# Designing a minibinder against an IS200/IS605 family transposase

The target, an IS200/IS605 family transposase from Nostocales: MQPLYNHYSDAIGLVSVHLIWMTYGHERIFGESALLKQQCIKVFQTVADDKKWMIKALEISPDQVYLQIEYDHHHSIAQVVKAFQGRSCRILRREFPELRRLPNLWRPSYIFDTTGKVSTAFVSDYSQTSS

The starting binder, 94 residues long: SRELEELKARHDRLFRRADEVFDELDDVDDEEEAEELERRAEAIDEEAFRLEDEAAEHPGEEAEELEERIKELFDKLDKVFDKAEDALDELQRQ

The site includes target residues K51, Q79, K82, A83, R87, R90, R93, R94, P97 and R100 in helices, and H74 and H75 in a loop. All structures and changes in binding described here come from computation, not measurement.

Each variant makes mutations in the baseline, the best binder so far. The first baseline is the starting design, which has no reliably predicted position on the target.

## Variant 1

Q: What does E85P + D89Y do in binder helix 3?

A: Predicted affinity falls. Proline may disrupt the helix, but the mutations come together and there is no dependable pose, so neither can be blamed alone.

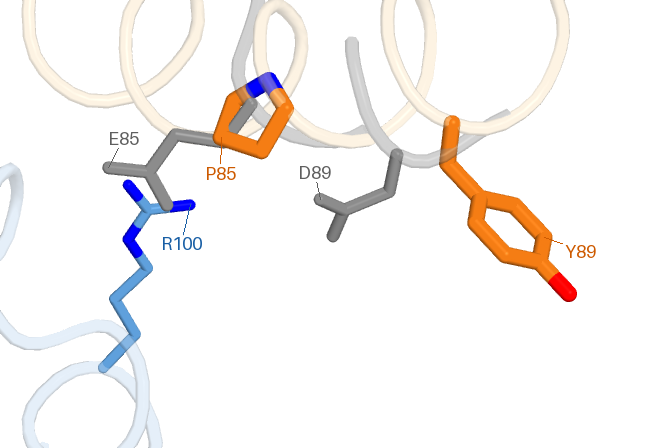
E85P + D89Y with target R100, showing old side chains in gray, new ones in orange and target residues in blue. These views use one predicted model apiece and draw its polar contacts as dashes; some don't hold up in repeat predictions, and the text doesn't count them.

## Variant 2

Q: How does E85Y fare?

A: It lowers predicted affinity. A bulky aromatic group replaces an acid, but with the binder's placement uncertain, no contact explains the loss.

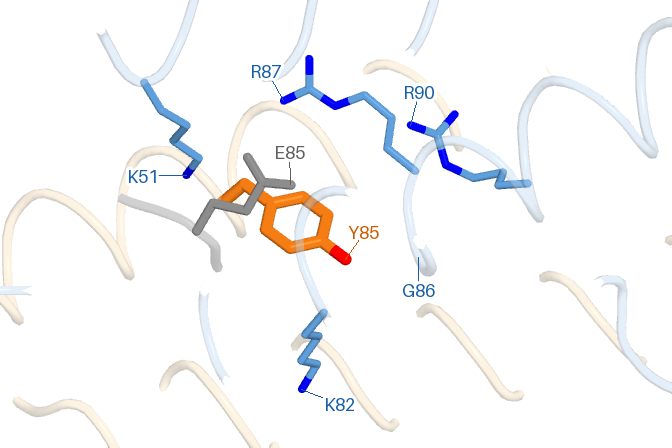
E85Y with target K51, K82, G86, R87 and R90.

## Variant 3

Q: What about D78Y, two turns earlier in helix 3?

A: Predicted affinity holds about level. Trading this aspartate for a ring leaves the pose unresolved, and the baseline stays.

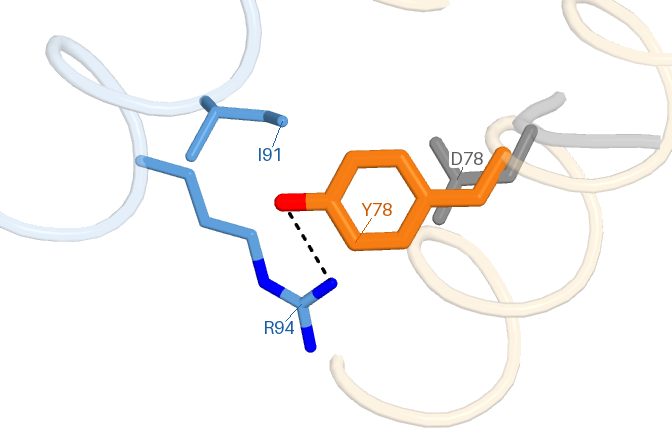
D78Y with target I91 and R94.

## Variant 4

Q: What happens with D89S, near the end of helix 3?

A: Predicted affinity falls. Losing a negative charge may reduce attraction to this basic site, although no reliable pose backs that inference.

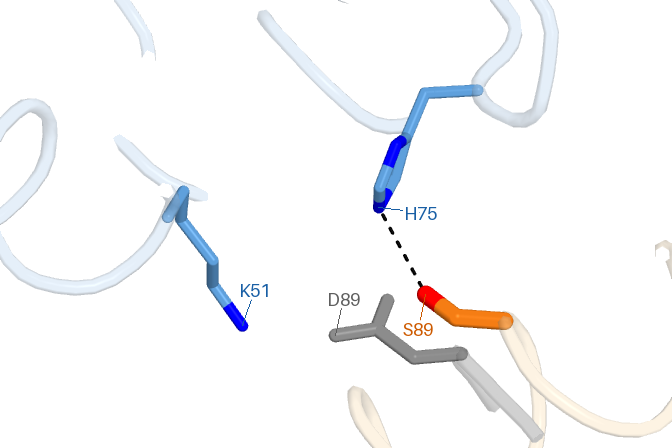
D89S with target K51 and H75.

## Variant 5

Q: What is the effect of E85V?

A: The result is a fall in predicted affinity. Valine is uncharged and less suited to helices than glutamate, but the modelled complex is too uncertain to show a cause.

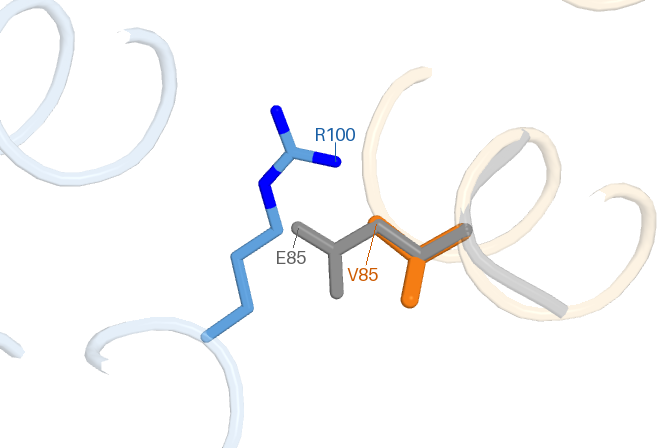
E85V with target R100.

## Variant 6

Q: How does E38Q + F81L, spanning helices 2 and 3, compare?

A: Predicted affinity falls. One mutation neutralizes an acid and the other replaces a ring with a smaller hydrophobic group. Their separate effects are unknown.

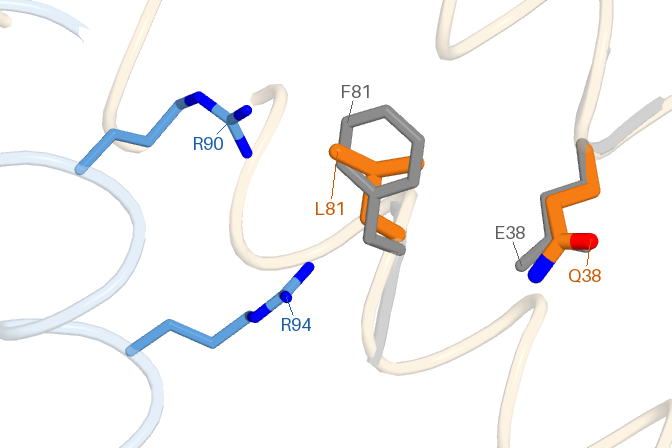
E38Q + F81L with target R90 and R94.

## Variant 7

Q: What follows from F74R + E85Q in helix 3?

A: This pair lowers predicted affinity. Both mutations make the binder less negative, and one removes a ring, but there are no trustworthy contacts to interpret.

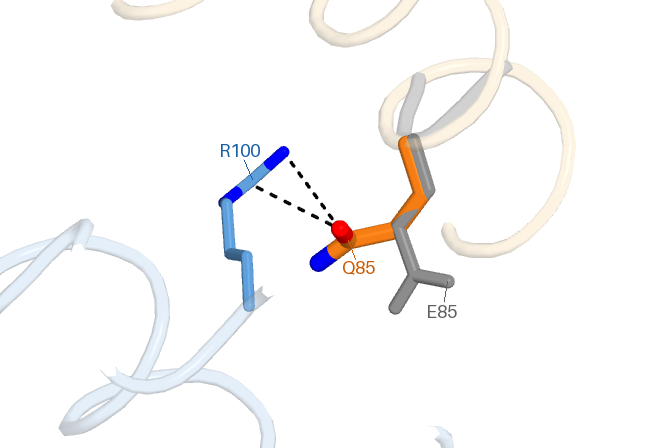
E85Q with target R100.

## Variant 8

Q: What does Q92E do near the binder's C terminus?

A: Predicted affinity is essentially unchanged. The extra acid does not settle where the binder sits, and it is not kept.

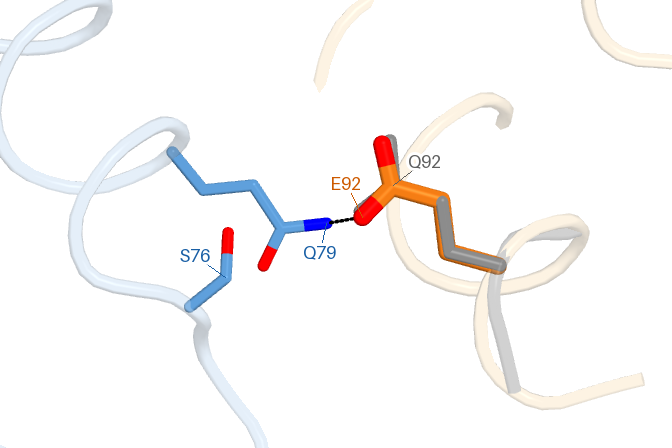
Q92E with target S76 and Q79.

## Variant 9

Q: How does E85F fare?

A: There is little change in predicted affinity, so the baseline stays. Phenylalanine is tyrosine without its hydroxyl, yet the uncertain poses cannot explain why E85F and E85Y differ.

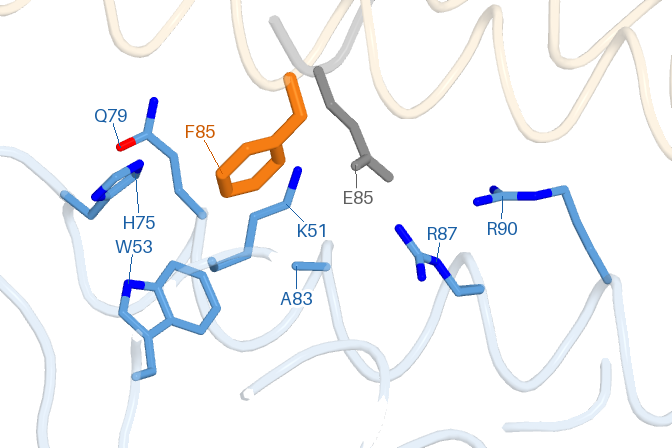
E85F with target residues including K51, W53, H75 and Q79.

## Variant 10

Q: What about D45Q + F81Q, in helices 2 and 3?

A: Predicted affinity falls. Neutral, polar glutamines replace an acid and a hydrophobic ring. Either loss could matter, and the pose remains unclear.

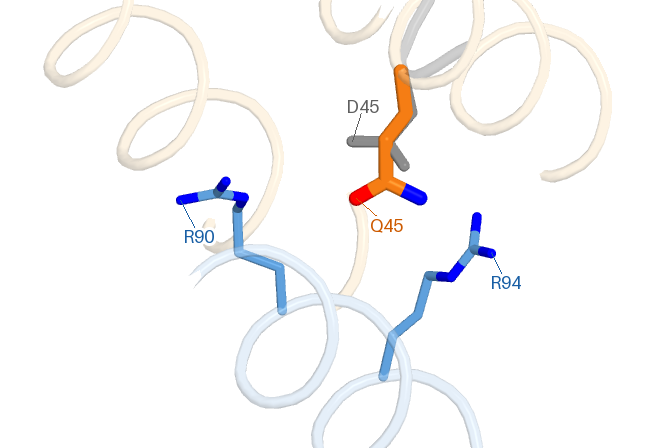
D45Q with target R90 and R94.

## Variant 11

Q: What does the charge reversal E85K do?

A: Predicted affinity stays about the same, and lysine is not adopted. Together with E85F, this suggests that charge alone does not explain the results at position 85 in this poorly placed binder.

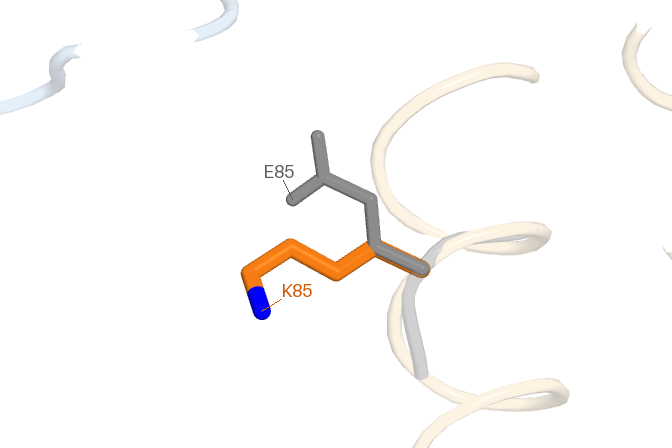
E85K, with no target residue near enough to be drawn.

## Variant 12

Q: How does E46D + F81L compare?

A: Predicted affinity falls. The helix 2 acid is shortened and the helix 3 ring removed. All three pairs that replace binder F81 do worse, hinting that the ring is useful, though none isolates it.

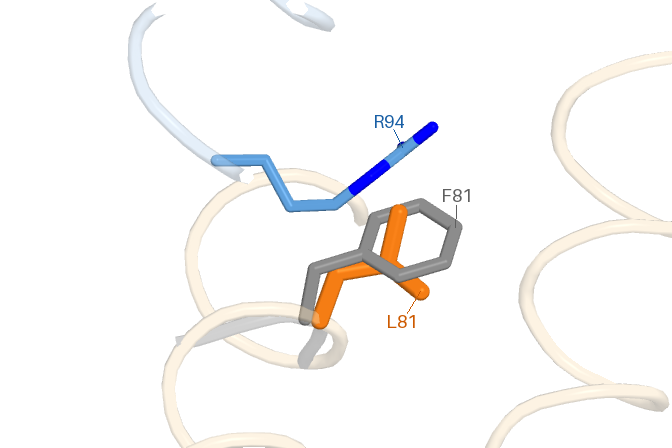
F81L with target R94.

## Variant 13

Q: What is the effect of F74E in helix 3?

A: It brings predicted affinity down. The pose is still uncertain, but position 74 may have more use for a ring than for an extra negative charge.

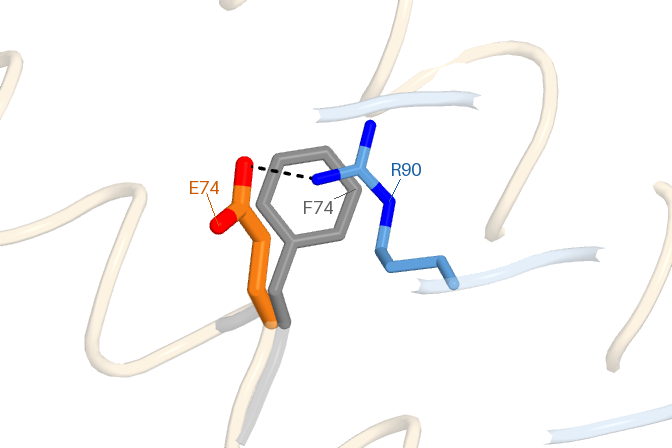
F74E with target R90.

## Variant 14

Q: What happens with F49L in helix 2?

A: Predicted affinity rises sharply, and this becomes the baseline. The previously unplaced binder now takes a well-defined pose, with L49 resting against target R93, R94 and R100.

Arginine carries its charge at the end of a hydrocarbon stem, so a cluster of arginines also offers nonpolar surface. Leucine plausibly fits among them better than the larger, rigid phenylalanine ring. The gain comes with no change in charge.

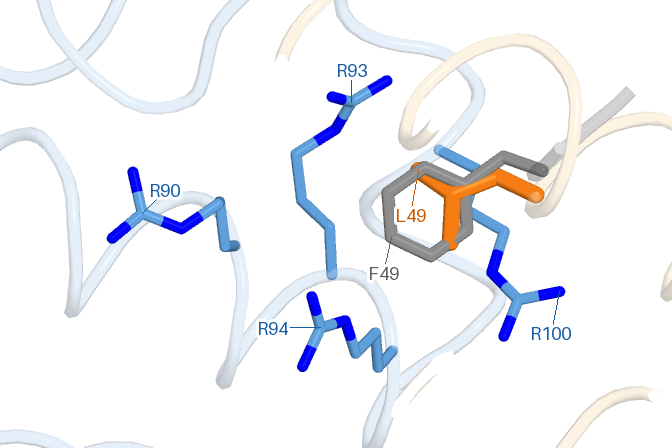
F49L with target R90, R93, R94 and R100.

## Variant 15

Q: How does F74Y fare in helix 3?

A: It raises predicted affinity and is carried forward with F49L. Both the old and new rings lie against target R94. Tyrosine preserves that packing and adds a hydroxyl that may suit the polar surroundings, although no new hydrogen bond appears to explain the gain.

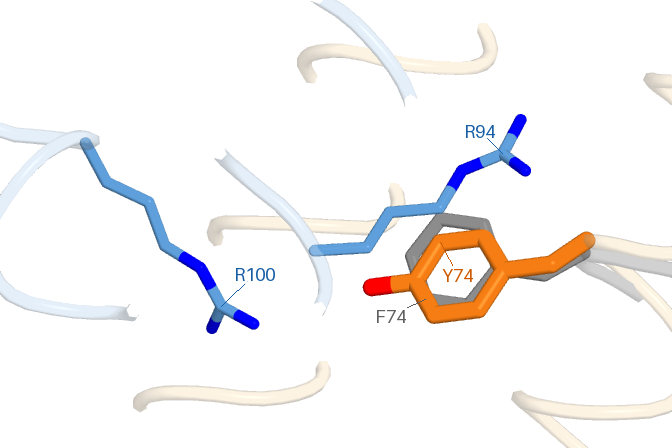
F74Y with target R94 and R100.

## Variant 16

Q: What does E52D + D89E do in helices 2 and 3?

A: Predicted affinity rises, and both mutations join the baseline. The shorter binder D52 keeps the salt bridge that E52 makes with target R100 and also packs against that arginine. At binder position 89, glutamate trades aspartate's hydrogen bond to target Q79 for a salt bridge with target K51 and a hydrogen bond to target H75. Elsewhere, a backbone hydrogen bond between binder L49 and target R100 is lost.

Charge is unchanged, so side-chain reach is a likely explanation, but neither mutation can take the credit alone.

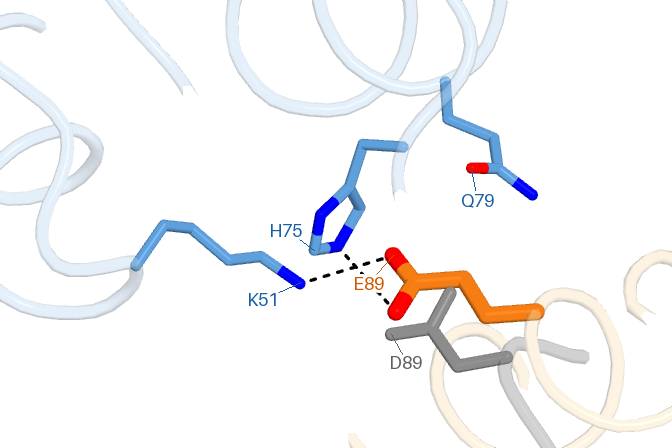
D89E with target K51, H75 and Q79.

## Variant 17

Q: What about D82E in helix 3?

A: Predicted affinity hardly moves, and the baseline keeps D82. That aspartate only grazes target R87, while the longer glutamate finds no lasting partner. The position appears peripheral.

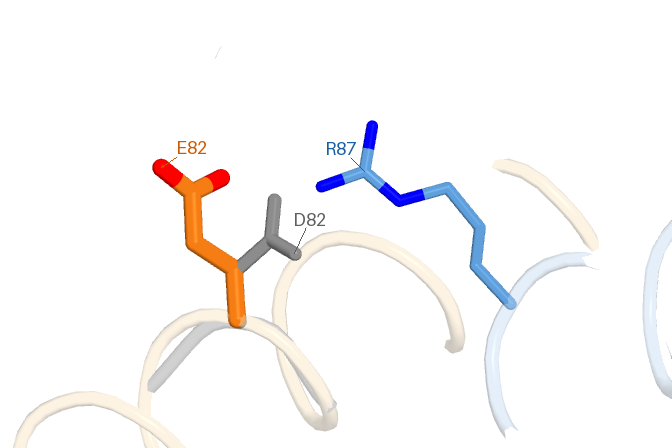
D82E with target R87.

## Variant 18

Q: What follows from E46Q + E85V, in helices 2 and 3?

A: Predicted affinity falls steeply, and the pair is discarded. In the baseline, binder E46 forms a salt bridge with target R93, and binder E85 with target K51. Neither neutral replacement can do this, and the binder's placement becomes uncertain again. These bridges may hold the helices in position, though their individual shares are unknown.

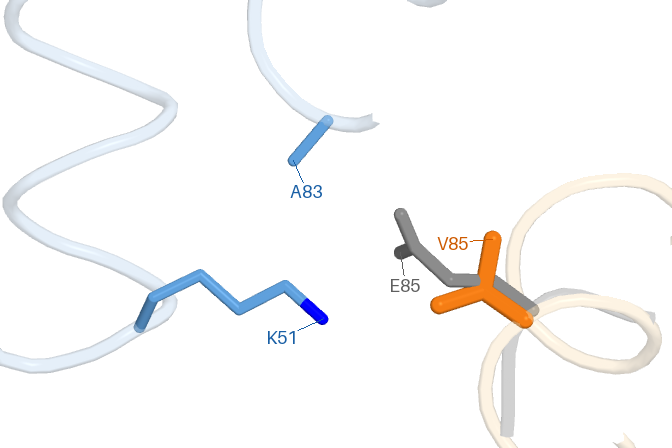
E85V with target K51 and A83.

## Variant 19

Q: How does D52H in helix 2 compare?

A: It leaves predicted affinity about level, so D52 stays. Histidine still nestles against target R100, with a hydrogen bond in place of the salt bridge. Packing plus a polar contact may be enough here.

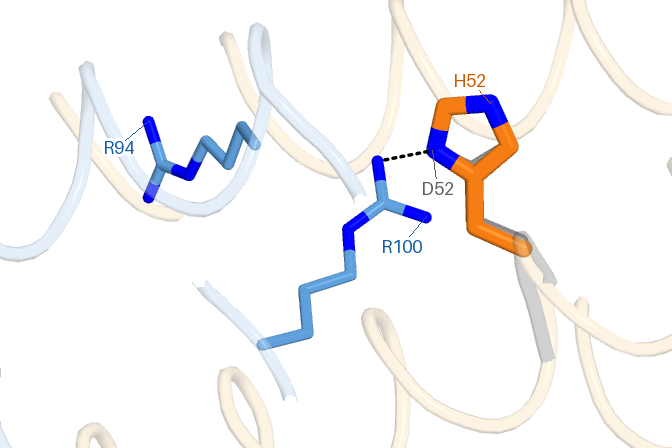
D52H with target R94 and R100.

## The best design

Variant 16 is the best overall, carrying F49L + E52D + F74Y + D89E. Its predicted affinity is far above that of the start, and its interface is modelled with confidence.

Its sequence: SRELEELKARHDRLFRRADEVFDELDDVDDEEEAEELERRAEAIDEEALRLDDEAAEHPGEEAEELEERIKELYDKLDKVFDKAEDALEELQRQ

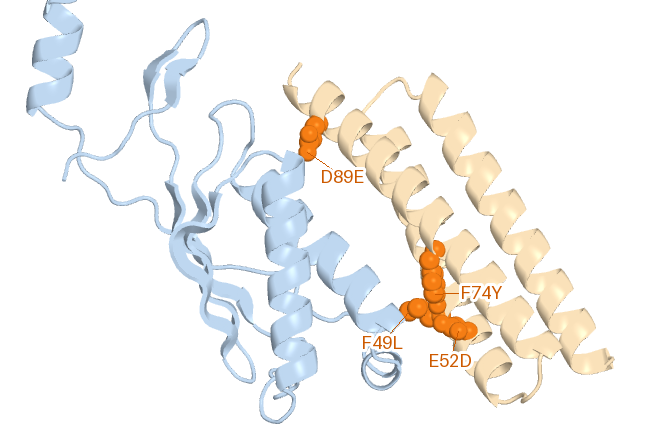
The final complex, with the target in pale blue, the binder in pale orange and side chains that differ from the start as orange spheres.

## What this target wants from a binder

The predictions favor side chains that pack against the target's arginines, surrounded by well-placed acids. The clearest preference is leucine over phenylalanine at binder position 49, against target R93, R94 and R100. Tyrosine is favored at 74, against target R94. Binder F81 lies against target R90 and seems worth keeping, on the evidence of paired mutations.

In the modelled helix 2, binder E38, D45 and E46 form salt bridges with target K82, R94 and R93 respectively, while binder D52 and D53 pair with target R100. Histidine serves about as well at 52. Binder R50 donates a hydrogen bond to the backbone of target R100, despite sitting near the like charge of target R93. In helix 3, binder D78 pairs with target R94, and binder E85 and E89 with target K51. Binder E89 and Q92 add hydrogen bonds to target H75 and Q79 respectively.

The predictions argue against neutralizing binder E46 and E85 together, putting a charged residue in place of the ring at 74, or replacing the acid at 89 with serine. Nor do they reward simply adding negative charge: they favor a close fit against the arginines, with acids that reach their partners.